The target was a LytTR family transcriptional regulator from Oenococcus sicerae.

Target sequence: MKIEFQKNLQLADDEISIVVQAAKKTLEVSHLIDYLAKFGQNHADILPIKSDDRILMVRAATIIKVEVGRNSLMVYSTQDNFSVNERLYKFKERFDQDNFIQISKSTMINIDHLLSLEDSFSGTMTAILTGQIKANVSRKYLADLAKRLGL

Starting antibody Fv, numbered sequentially along each chain: VH: EVQLVESGGALVQPGRSLRLSCAASGFTLSDYIMHWVRQAPGKGLEWVSGIGSRIPFTGYADSVKGRFTISRDNAKNSLYLQVNSLRAEDTALYYCVKINIEELEGGHYVYVMDYWGQGTLVTVSS VL: DIVMTQFPLSLPVTPGEPASISCRSSQSLVDVDGDNDLDWYLQKPGQSPQLLIYLASYRFSGVPDRFSGSGSGTDFTLKISRVEAEDVGVYYCMQTYRGPTFGQGTRLEIK

Backbone model:
């Protein structure tokens, strides 16, 4: 097994990208991927995220929004966006920090990236996040968000 | 027990102004979203304005934008509606409405217009 | 603005019979979660409005089970399985998808 470090200036200072290369995805390779995915799970600041054929070691603070797409999650971060082949419910279980909240059936946000809210007074809001990213707060989730923000 | 008591409605000429008040008791007004809803005599309901809980975001119906201002005084536990440049079509009974939370299965909460006051009557007549 | 249209505007009912009130919106009230952002209110004579149904089909606490709501998208129905004398009043639908707007009201009267 060969291990190399590659500098990538497009990653945030606390992000790690791991690519596992093999001729076939054997049971042994799957076990290695599972082991790497558990790396840092006892440190709430770093999340091992399985994206396509690699594991991204992503600091939770860089995640802005997670949104359900067609067959995967779209994760929006301070540098890049990437997909995760996982259900939002299962992905949410990996978060043990108070900073993440679900704002609709399909969307979760990091409150530390919340810049402003636009209120419709019908029980919905639009959240404006870092990088001009928008997220819709549904009626069923608005009260949860408001309580979390002390509103 | 929750109570909302509206006051400040009067008979006034077009172009005049009034300040409607809603005194709340039995709860801390700043913890809740509050609305004004009006009802012209013999007519249906029309949402007028809303104010957010602790952060006072405000919203207005198009028919009153630029003329009406919603506010609150937390020390007096009271909601206000400043109604300026009154027109004949503003003639209505004005309700103060407390927004409450309903719990759904699965641990979700939904805002609803739960408690309405008795209303204060504004009549705009030349 | 989302226009809410109720039908009929007047509904005379014999006590003990069912009643049905329709509400149509000018656009879909389905939110990103697939929920219908529509509530129903009753204003009894001389009283303030009271909530009956929220999210098109959820009965508010203390509302009798003879009241039910259904529908999706742009078409909604409030049903009363057996009308009682205390059900007299004006019924309003209200959309909560955007800034709230009410239907014109349906006046339910006993024949």
């Amino acid at each position: 097994m060969k291990i190399e470090f590659q500098k990538n200036l497009q990653l945030a200072d606390d992000e790690i990208s791991i690519v596992v290369q093999a001729a076939k995805k054997t049971l042994e390779v799957s076990h290695l991927i599972d082991y790497l995915a558990k790396f840092g799970q006892n440190h709430a600041d770093i999340l091992p995220i399985k994206s396509d054929d690699r594991i991204l070691m992503v600091r939770a603070a860089t995640i802005i929004k997670v949104e359900v797409g067609r067959n995967s999650l779209m994760v929006y971060s301070t540098q890049d966006n990437f997909s995760v082949n996982e259900r939002l419910y299962k992905f949410k279980e990996r978060f043990d920090q108070d900073n993440f909240i679900q704002i609709s059936k399909s969307t979760m946000i990091n409150i530390d990236h919340l810049l402003s809210l636009e209120d419709s007074f019908s029980g919905t809001m639009t959240a404006i996040l870092t990088g001009q990213i928008k997220a819709n707060v549904s009626r069923k989730y608005l009260a949860d968000l408001a309580k979390r923000l002390g509103l | 027990e929750v109570q909302l008591v509206e006051s400040g409605g009067a008979l006034v000429q077009p172009g005049r102004s009034l300040r409607l008040s809603c005194a709340a008791s039995g709860f801390t007004l700043s913890d809740y979203i509050m609305h004004w809803v009006r009802q012209a005599p013999g007519k249906g309901l029309e949402w007028v304005s809303g104010i957010g809980s602790r952060i006072p975001f405000t919203g207005y119906a198009d028919s009153v934008k630029g003329r009406f201002t919603i506010s609150r005084d937390n020390a007096k536990n009271s909601l206000y509606l400043q109604v300026n440049s009154l027109r004949a079509e503003d003639t209505a009974l004005y309700y103060c409405v407390k927004i409450n939370i309903e719990e759904l299965e699965g641990g979700h909460y939904v805002y609803v217009m739960d408690y309405w006051g008795q209303g204060t009557l504004v009549t705009v007549s030349s | 603005d989302i226009v809410m249209t109720q039908f009929p505007l007047s509904l005379p009912v014999t006590p003990g019979e069912p009643a049905s009130i329709s509400c149509r919106s000018s656009q879909s009230l389905v939110d990103v979660d697939g929920d219908n952002d529509l509530d129903w209110y009753l204003q009894k004579p001389g009283q303030s409005p009271q909530l009956l149904i929220y999210l098109a089909s959820y009965r508010f606490s203390g509302v009798p089970d003879r009241f039910s709501g259904s529908g999706s998208g742009t078409d909604f129905t409030l049903k009363i399985s057996r009308v009682e004398a205390e059900d007299v009043g004006v019924y309003y639908c209200m959309q909560t998808y955007r800034g709230p707007t009410f239907g014109q009201g349906t006046r339910l009267e006993i024949k």

All structures and binding effects described here were predicted by computation rather than measured.

The first design, heavy Tyr109Lys, replaced a ring that grazed target Arg139, Lys140, Ala143 and Asp144. Its predicted binding far surpassed that of the starting antibody, and it became the working design. The lysine lay near the like charge of target Lys147, which did not explain the gain. The benefit may have been indirect: heavy His35 now met target Phe121, and light Thr96 formed a backbone hydrogen bond with target Gly123.

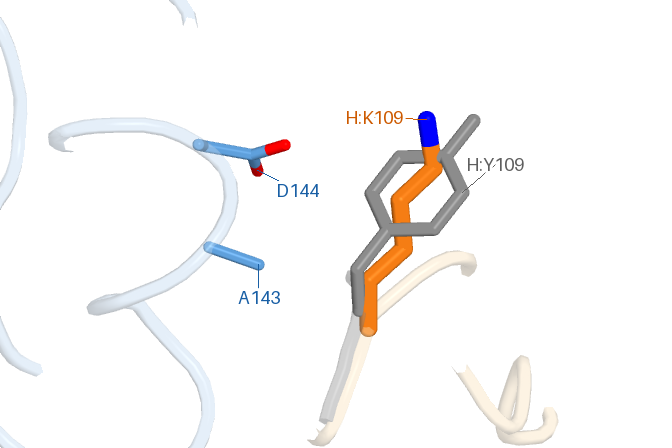
Heavy Tyr109Lys, with the old side chain in gray, the new in orange, and target Ala143 and Asp144 in blue. Only one of the repeated predictions is pictured each time, with dashes for its possible hydrogen bonds; the description keeps to bonds found in a majority of the models.

Heavy Thr58Leu altered a residue at the fringe of target Phe121. The computed change in binding was a decrease, and the mutation was dropped. Leucine remained peripheral, while heavy Trp47 lost its contact with Phe121, possibly accounting for the decline.

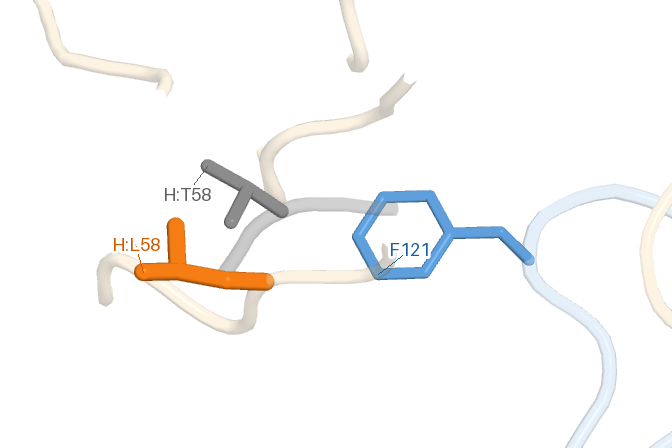
Heavy Thr58Leu beside target Phe121.

Heavy Leu104Tyr changed a side chain resting against target Lys140. Assessed against the target, the variant showed a large predicted loss in affinity and was discarded. It could not be placed reliably; perhaps the bulkier ring did not fit beside the lysine.

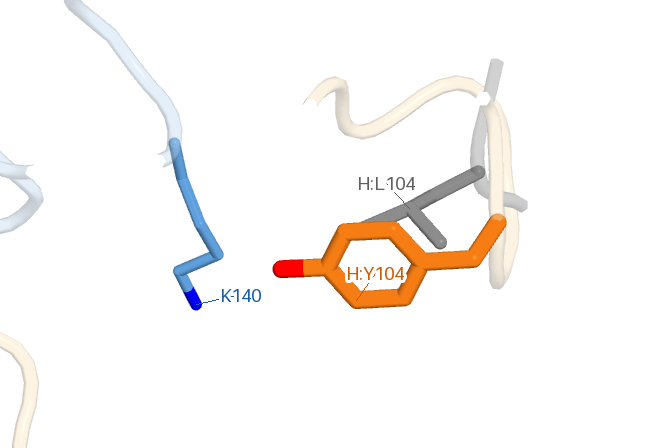
Heavy Leu104Tyr with target Lys140.

Heavy Ile51Leu+Tyr111Gln replaced an isoleucine that brushed target Phe121 and a tyrosine that lay against target Leu142 and Ala143, its backbone hydrogen-bonded to Arg139. Modelled binding fell far behind that of the working design, and neither mutation was kept. No dependable pose emerged. Polar glutamine may have covered the nonpolar helix surface poorly, although the mutations were not tested separately.

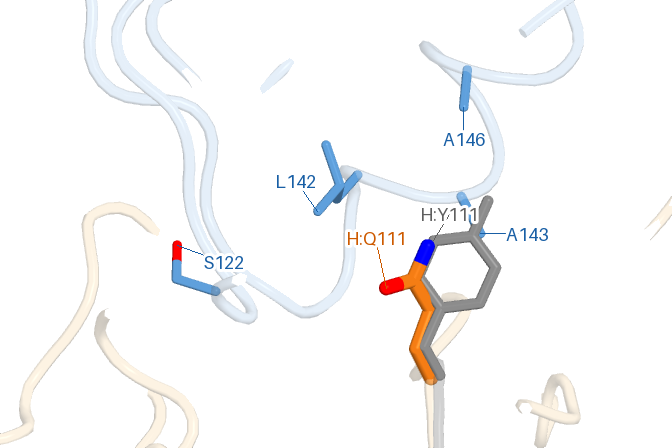
Heavy Tyr111Gln, overlaid on the earlier pose, with target Ser122, Leu142, Ala143 and Ala146.

Heavy Val110Trp enlarged a residue nestled against target Arg139 and Lys140. The predicted effect was a sharp decrease in binding, so valine stayed. Tryptophan found no stable contact, and the antibody shifted, losing interactions with target Phe121, Lys140 and Leu151. The indole was probably too large for the site.

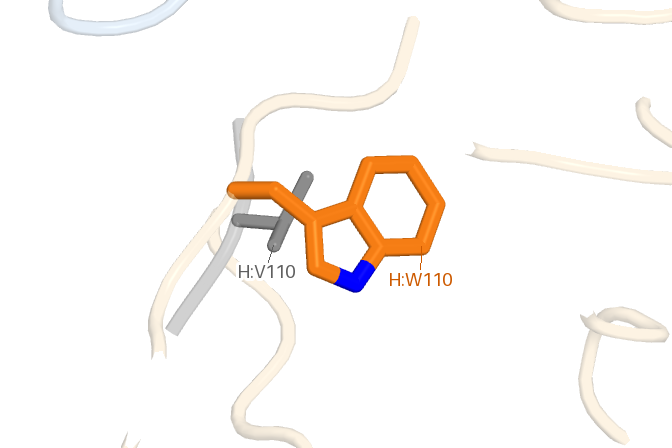
Heavy Val110Trp, with the old binder overlaid on the new pose and no target residue near enough to draw.

Light Asp39Tyr replaced a salt-bridge partner of target Arg139. The variant lost much of its computed affinity and was set aside. Its pose was uncertain, but exchanging the arginine's counter-charge for a bulky neutral ring was a plausible cause.

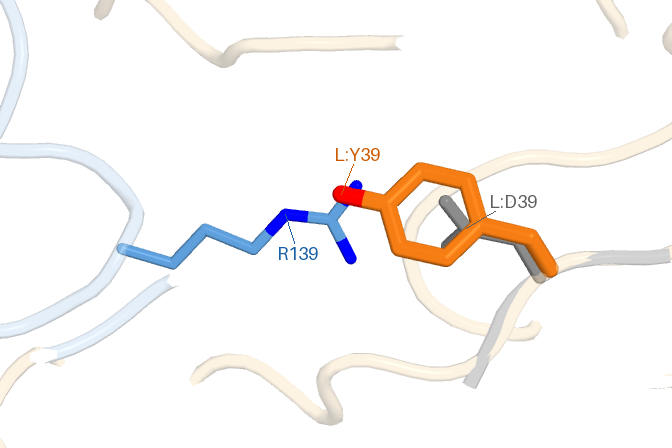
Light Asp39Tyr, overlaid on the earlier pose, with target Arg139.

Heavy Tyr111Phe + light Asp37Asn changed the ring on target Leu142 and Ala143 and an aspartate adjoining target Arg139. Predicted binding exceeded that of the working design, and both mutations were carried forward. Phenylalanine kept the tyrosine's contacts and added target Ala146, while asparagine stayed against Arg139. A ring without a hydroxyl may have suited this nonpolar patch, but new hydrogen bonds also appeared elsewhere, and neither mutation could be credited alone.

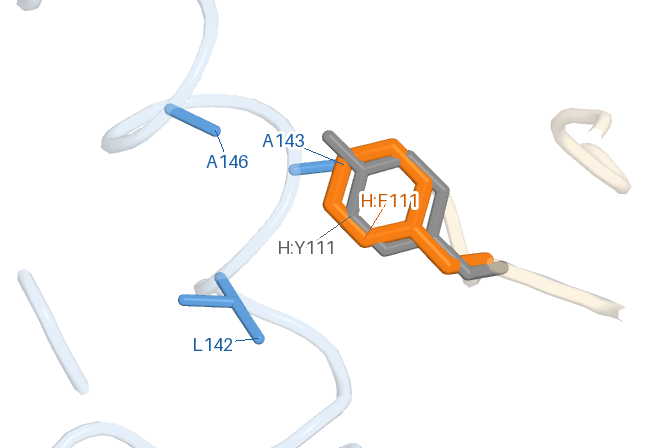
Heavy Tyr111Phe with target Leu142, Ala143 and Ala146.

Heavy Gly52Leu + light Thr96Val replaced a glycine that scarcely reached target Phe121 and a threonine hydrogen-bonded to target Gly123 through both backbone and side chain. Essentially no binding change was computed, and the working design stood. Leucine settled against Phe121; valine kept the backbone bond and touched target Gly123 and Arg139. Losing the hydroxyl bond, and the hold of heavy Ile55 on target Gly150, may have offset this packing.

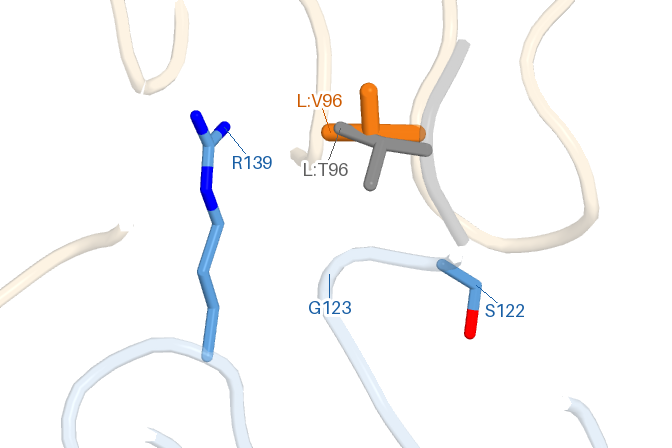
Light Thr96Val with target Ser122, Gly123 and Arg139.

Heavy Gly52Arg+Ile55Val changed the same glycine and the isoleucine that touched target Gly150 and bonded to its backbone. Modelled against the target, the variant gained affinity and became the working design. Arginine lay along target Phe121 and formed a salt bridge with Asp119, valine met target Leu151, and the light chain gained backbone hydrogen bonds to target Ser120 and Ser122. Since leucine had supplied packing without a net benefit, the charge pair was a likely contributor, though its effect was not isolated.

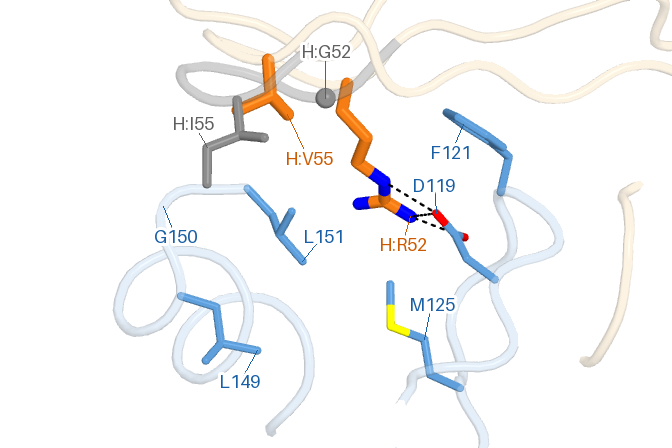
Heavy Gly52Arg+Ile55Val with target Asp119, Phe121, Gly150 and Leu151.

Light Asp33Tyr+Asn37Gly replaced an aspartate hydrogen-bonded to target Ser138 and the Lys105 backbone, along with the asparagine on target Arg139. Predicted binding trailed that of the working design by a wide margin, and the pair was rejected. The antibody adopted a different pose, with tyrosine skimming target Asp144, Lys147 and Arg148 and glycine making no lasting contact. The original polar residues had probably helped fix its orientation.

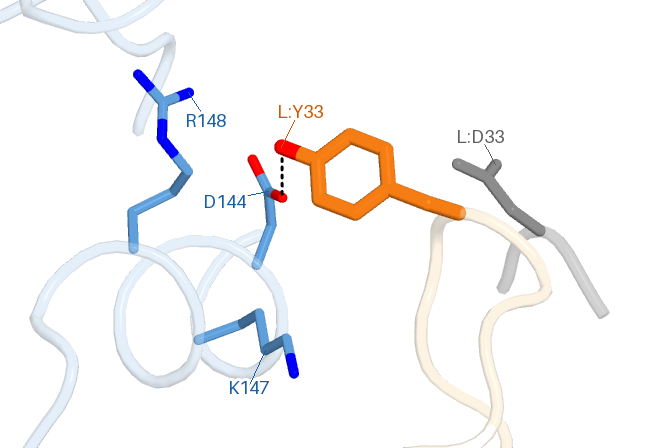
Light Asp33Tyr with target Asp144, Lys147 and Arg148, the old binder overlaid on the new pose.

Heavy Arg52Gly + light Asn37Asp reverted the arginine on target Asp119 and Phe121 and the asparagine on target Arg139. The calculation returned a decrease in binding, so neither reversion was adopted. Aspartate still touched Arg139, whereas glycine lost the salt bridge and most contact with Phe121. This supported a role for the arginine without excluding one for the asparagine.

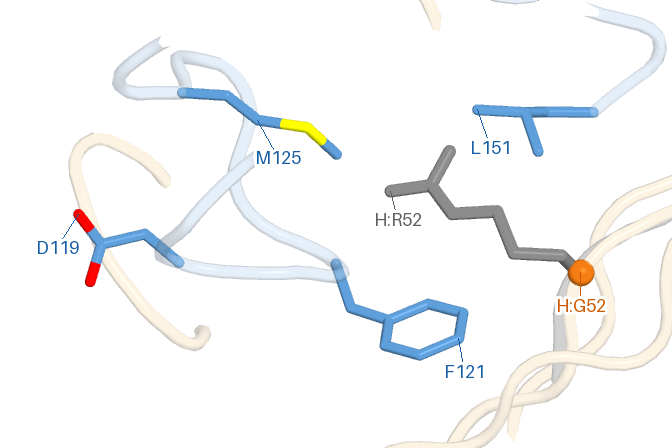
Heavy Arg52Gly with target Asp119, Phe121, Met125 and Leu151.

Heavy Phe57Ile + light Thr96Val altered a ring against target Leu151 and the threonine engaging target Gly123 and Arg139. The variant showed about the same predicted affinity and was not retained. Isoleucine only grazed target Phe121 and Leu151, while valine preserved all but the hydroxyl bond. A new salt bridge between heavy Lys109 and target Asp144 may have compensated.

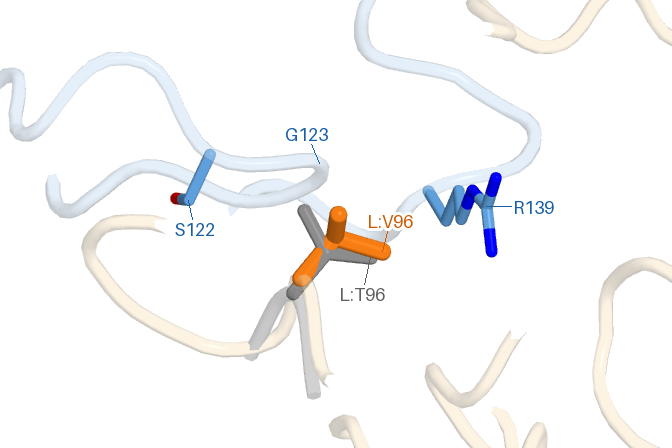
Light Thr96Val beside target Ser122, Gly123 and Arg139.

Light Val32Tyr+Asn37Gln enlarged residues touching target Asn136 and Arg139, respectively. Computed binding fell short of the working design's, and both mutations were dropped. Tyrosine added a hydrogen bond to Asn136 and glutamine reached target Thr124, but heavy Phe57 and Phe111 parted from target Leu151 and Ala146. Accommodating the larger side chains may have cost hydrophobic packing elsewhere.

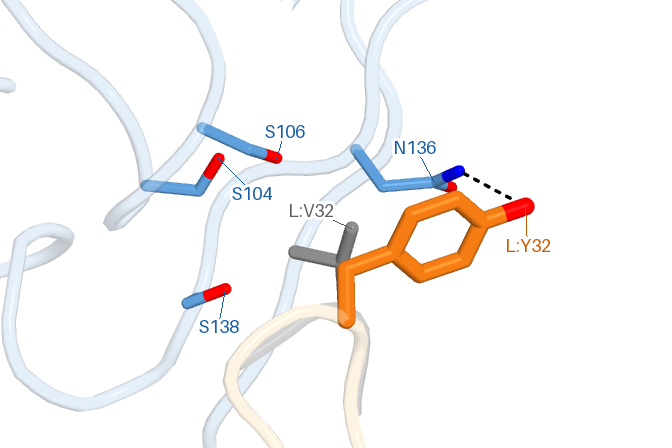
Light Val32Tyr with target Ser104, Ser106, Asn136 and Ser138.

Light Tyr97Phe changed a residue that leaned on target Thr124 and made backbone hydrogen bonds to Ser122 and Thr124. The predicted change in binding was negligible, and tyrosine remained. Phenylalanine reproduced these contacts, suggesting that the hydroxyl was dispensable.

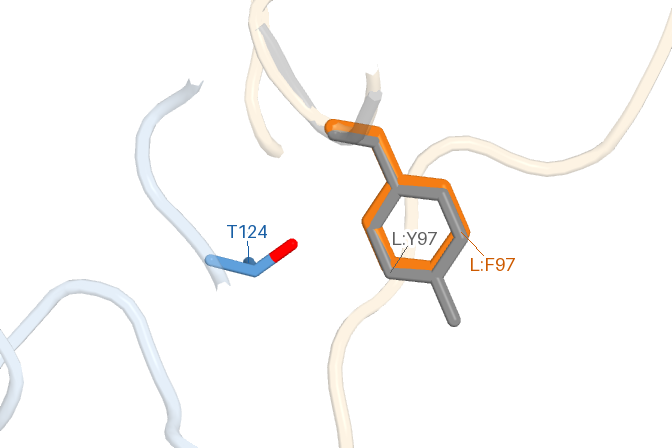
Light Tyr97Phe with target Thr124.

Light Thr96Val, now made alone, replaced the hydroxyl bonded to target Gly123 with a methyl group. Evaluated against the target, it left expected affinity about level and was not adopted. The similarly shaped valine kept the backbone bond and the contact with target Arg139, which apparently sufficed. By inference, heavy Phe57Ile had also been nearly neutral.

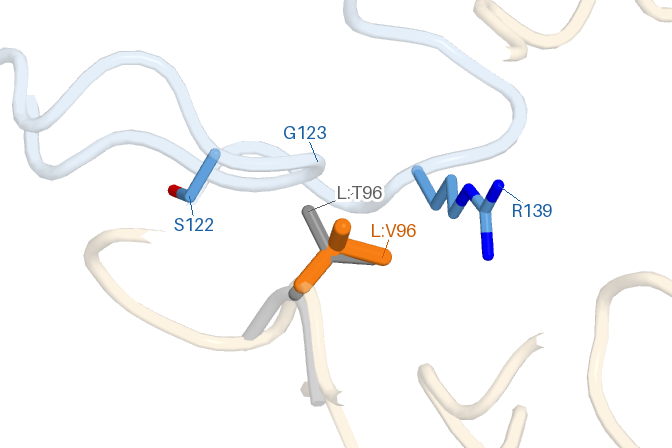
Light Thr96Val near target Ser122, Gly123 and Arg139.

Heavy Arg52Leu + light Asp31Glu replaced the arginine on target Asp119 and Phe121 and an aspartate that touched target Ser138 and bonded to the Arg139 backbone. Predicted binding lagged behind that of the working design, which was retained. Leucine met Phe121 but could not form the salt bridge; glutamate kept the aspartate's contacts and added target Thr124. The missing charge pair was again a plausible cause, although glutamate or packing lost at target Ala146 and Leu151 could have contributed.

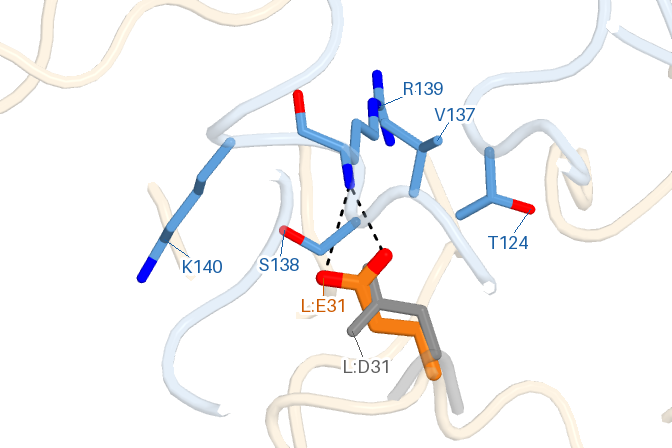
Light Asp31Glu with target Thr124, Ser138 and Arg139.

The best design overall carried heavy Gly52Arg+Ile55Val+Tyr109Lys+Tyr111Phe and light Asp37Asn. Its interface was modelled with confidence, and its predicted binding far exceeded that of the starting antibody.

Final sequence: VH: EVQLVESGGALVQPGRSLRLSCAASGFTLSDYIMHWVRQAPGKGLEWVSGIRSRVPFTGYADSVKGRFTISRDNAKNSLYLQVNSLRAEDTALYYCVKINIEELEGGHKVFVMDYWGQGTLVTVSS VL: DIVMTQFPLSLPVTPGEPASISCRSSQSLVDVDGDNNLDWYLQKPGQSPQLLIYLASYRFSGVPDRFSGSGSGTDFTLKISRVEAEDVGVYYCMQTYRGPTFGQGTRLEIK

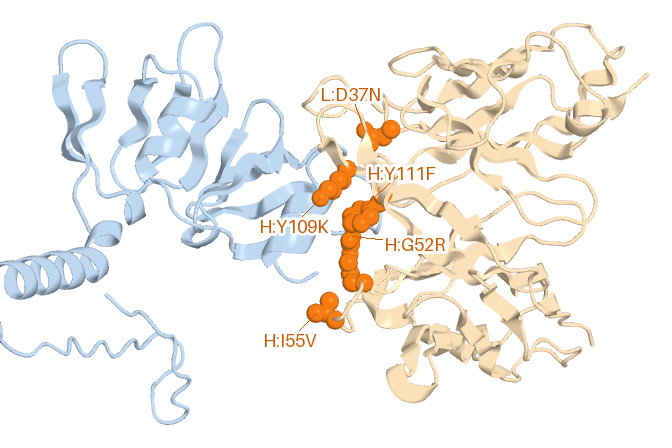
The final complex, with the target in pale blue, the antibody in pale orange and the mutated side chains as orange spheres.

Taken together, the predictions favored surrounding target Arg139 and Lys140 with carboxylates at light 39 and 35 and aliphatic side chains at heavy 104 and 110. They also favored a nonpolar ring at heavy 111 against target Leu142, Ala143 and Ala146, together with asparagine at light 37, and an arginine at heavy 52 spanning target Asp119 and Phe121, together with valine at heavy 55; these preferences rested on paired mutations. Lysine was strongly preferred to tyrosine at heavy 109, for unclear reasons. Light 96 and 97 engaged target Ser122 to Thr124 largely through their backbones and could spare their hydroxyls. The predictions argued against leucine at heavy 58, joint enlargement of light 32 and 37, and above all bulky aromatics at heavy 104, heavy 110 or light 39, or giving up the small polar side chains at light 33 and 37 together.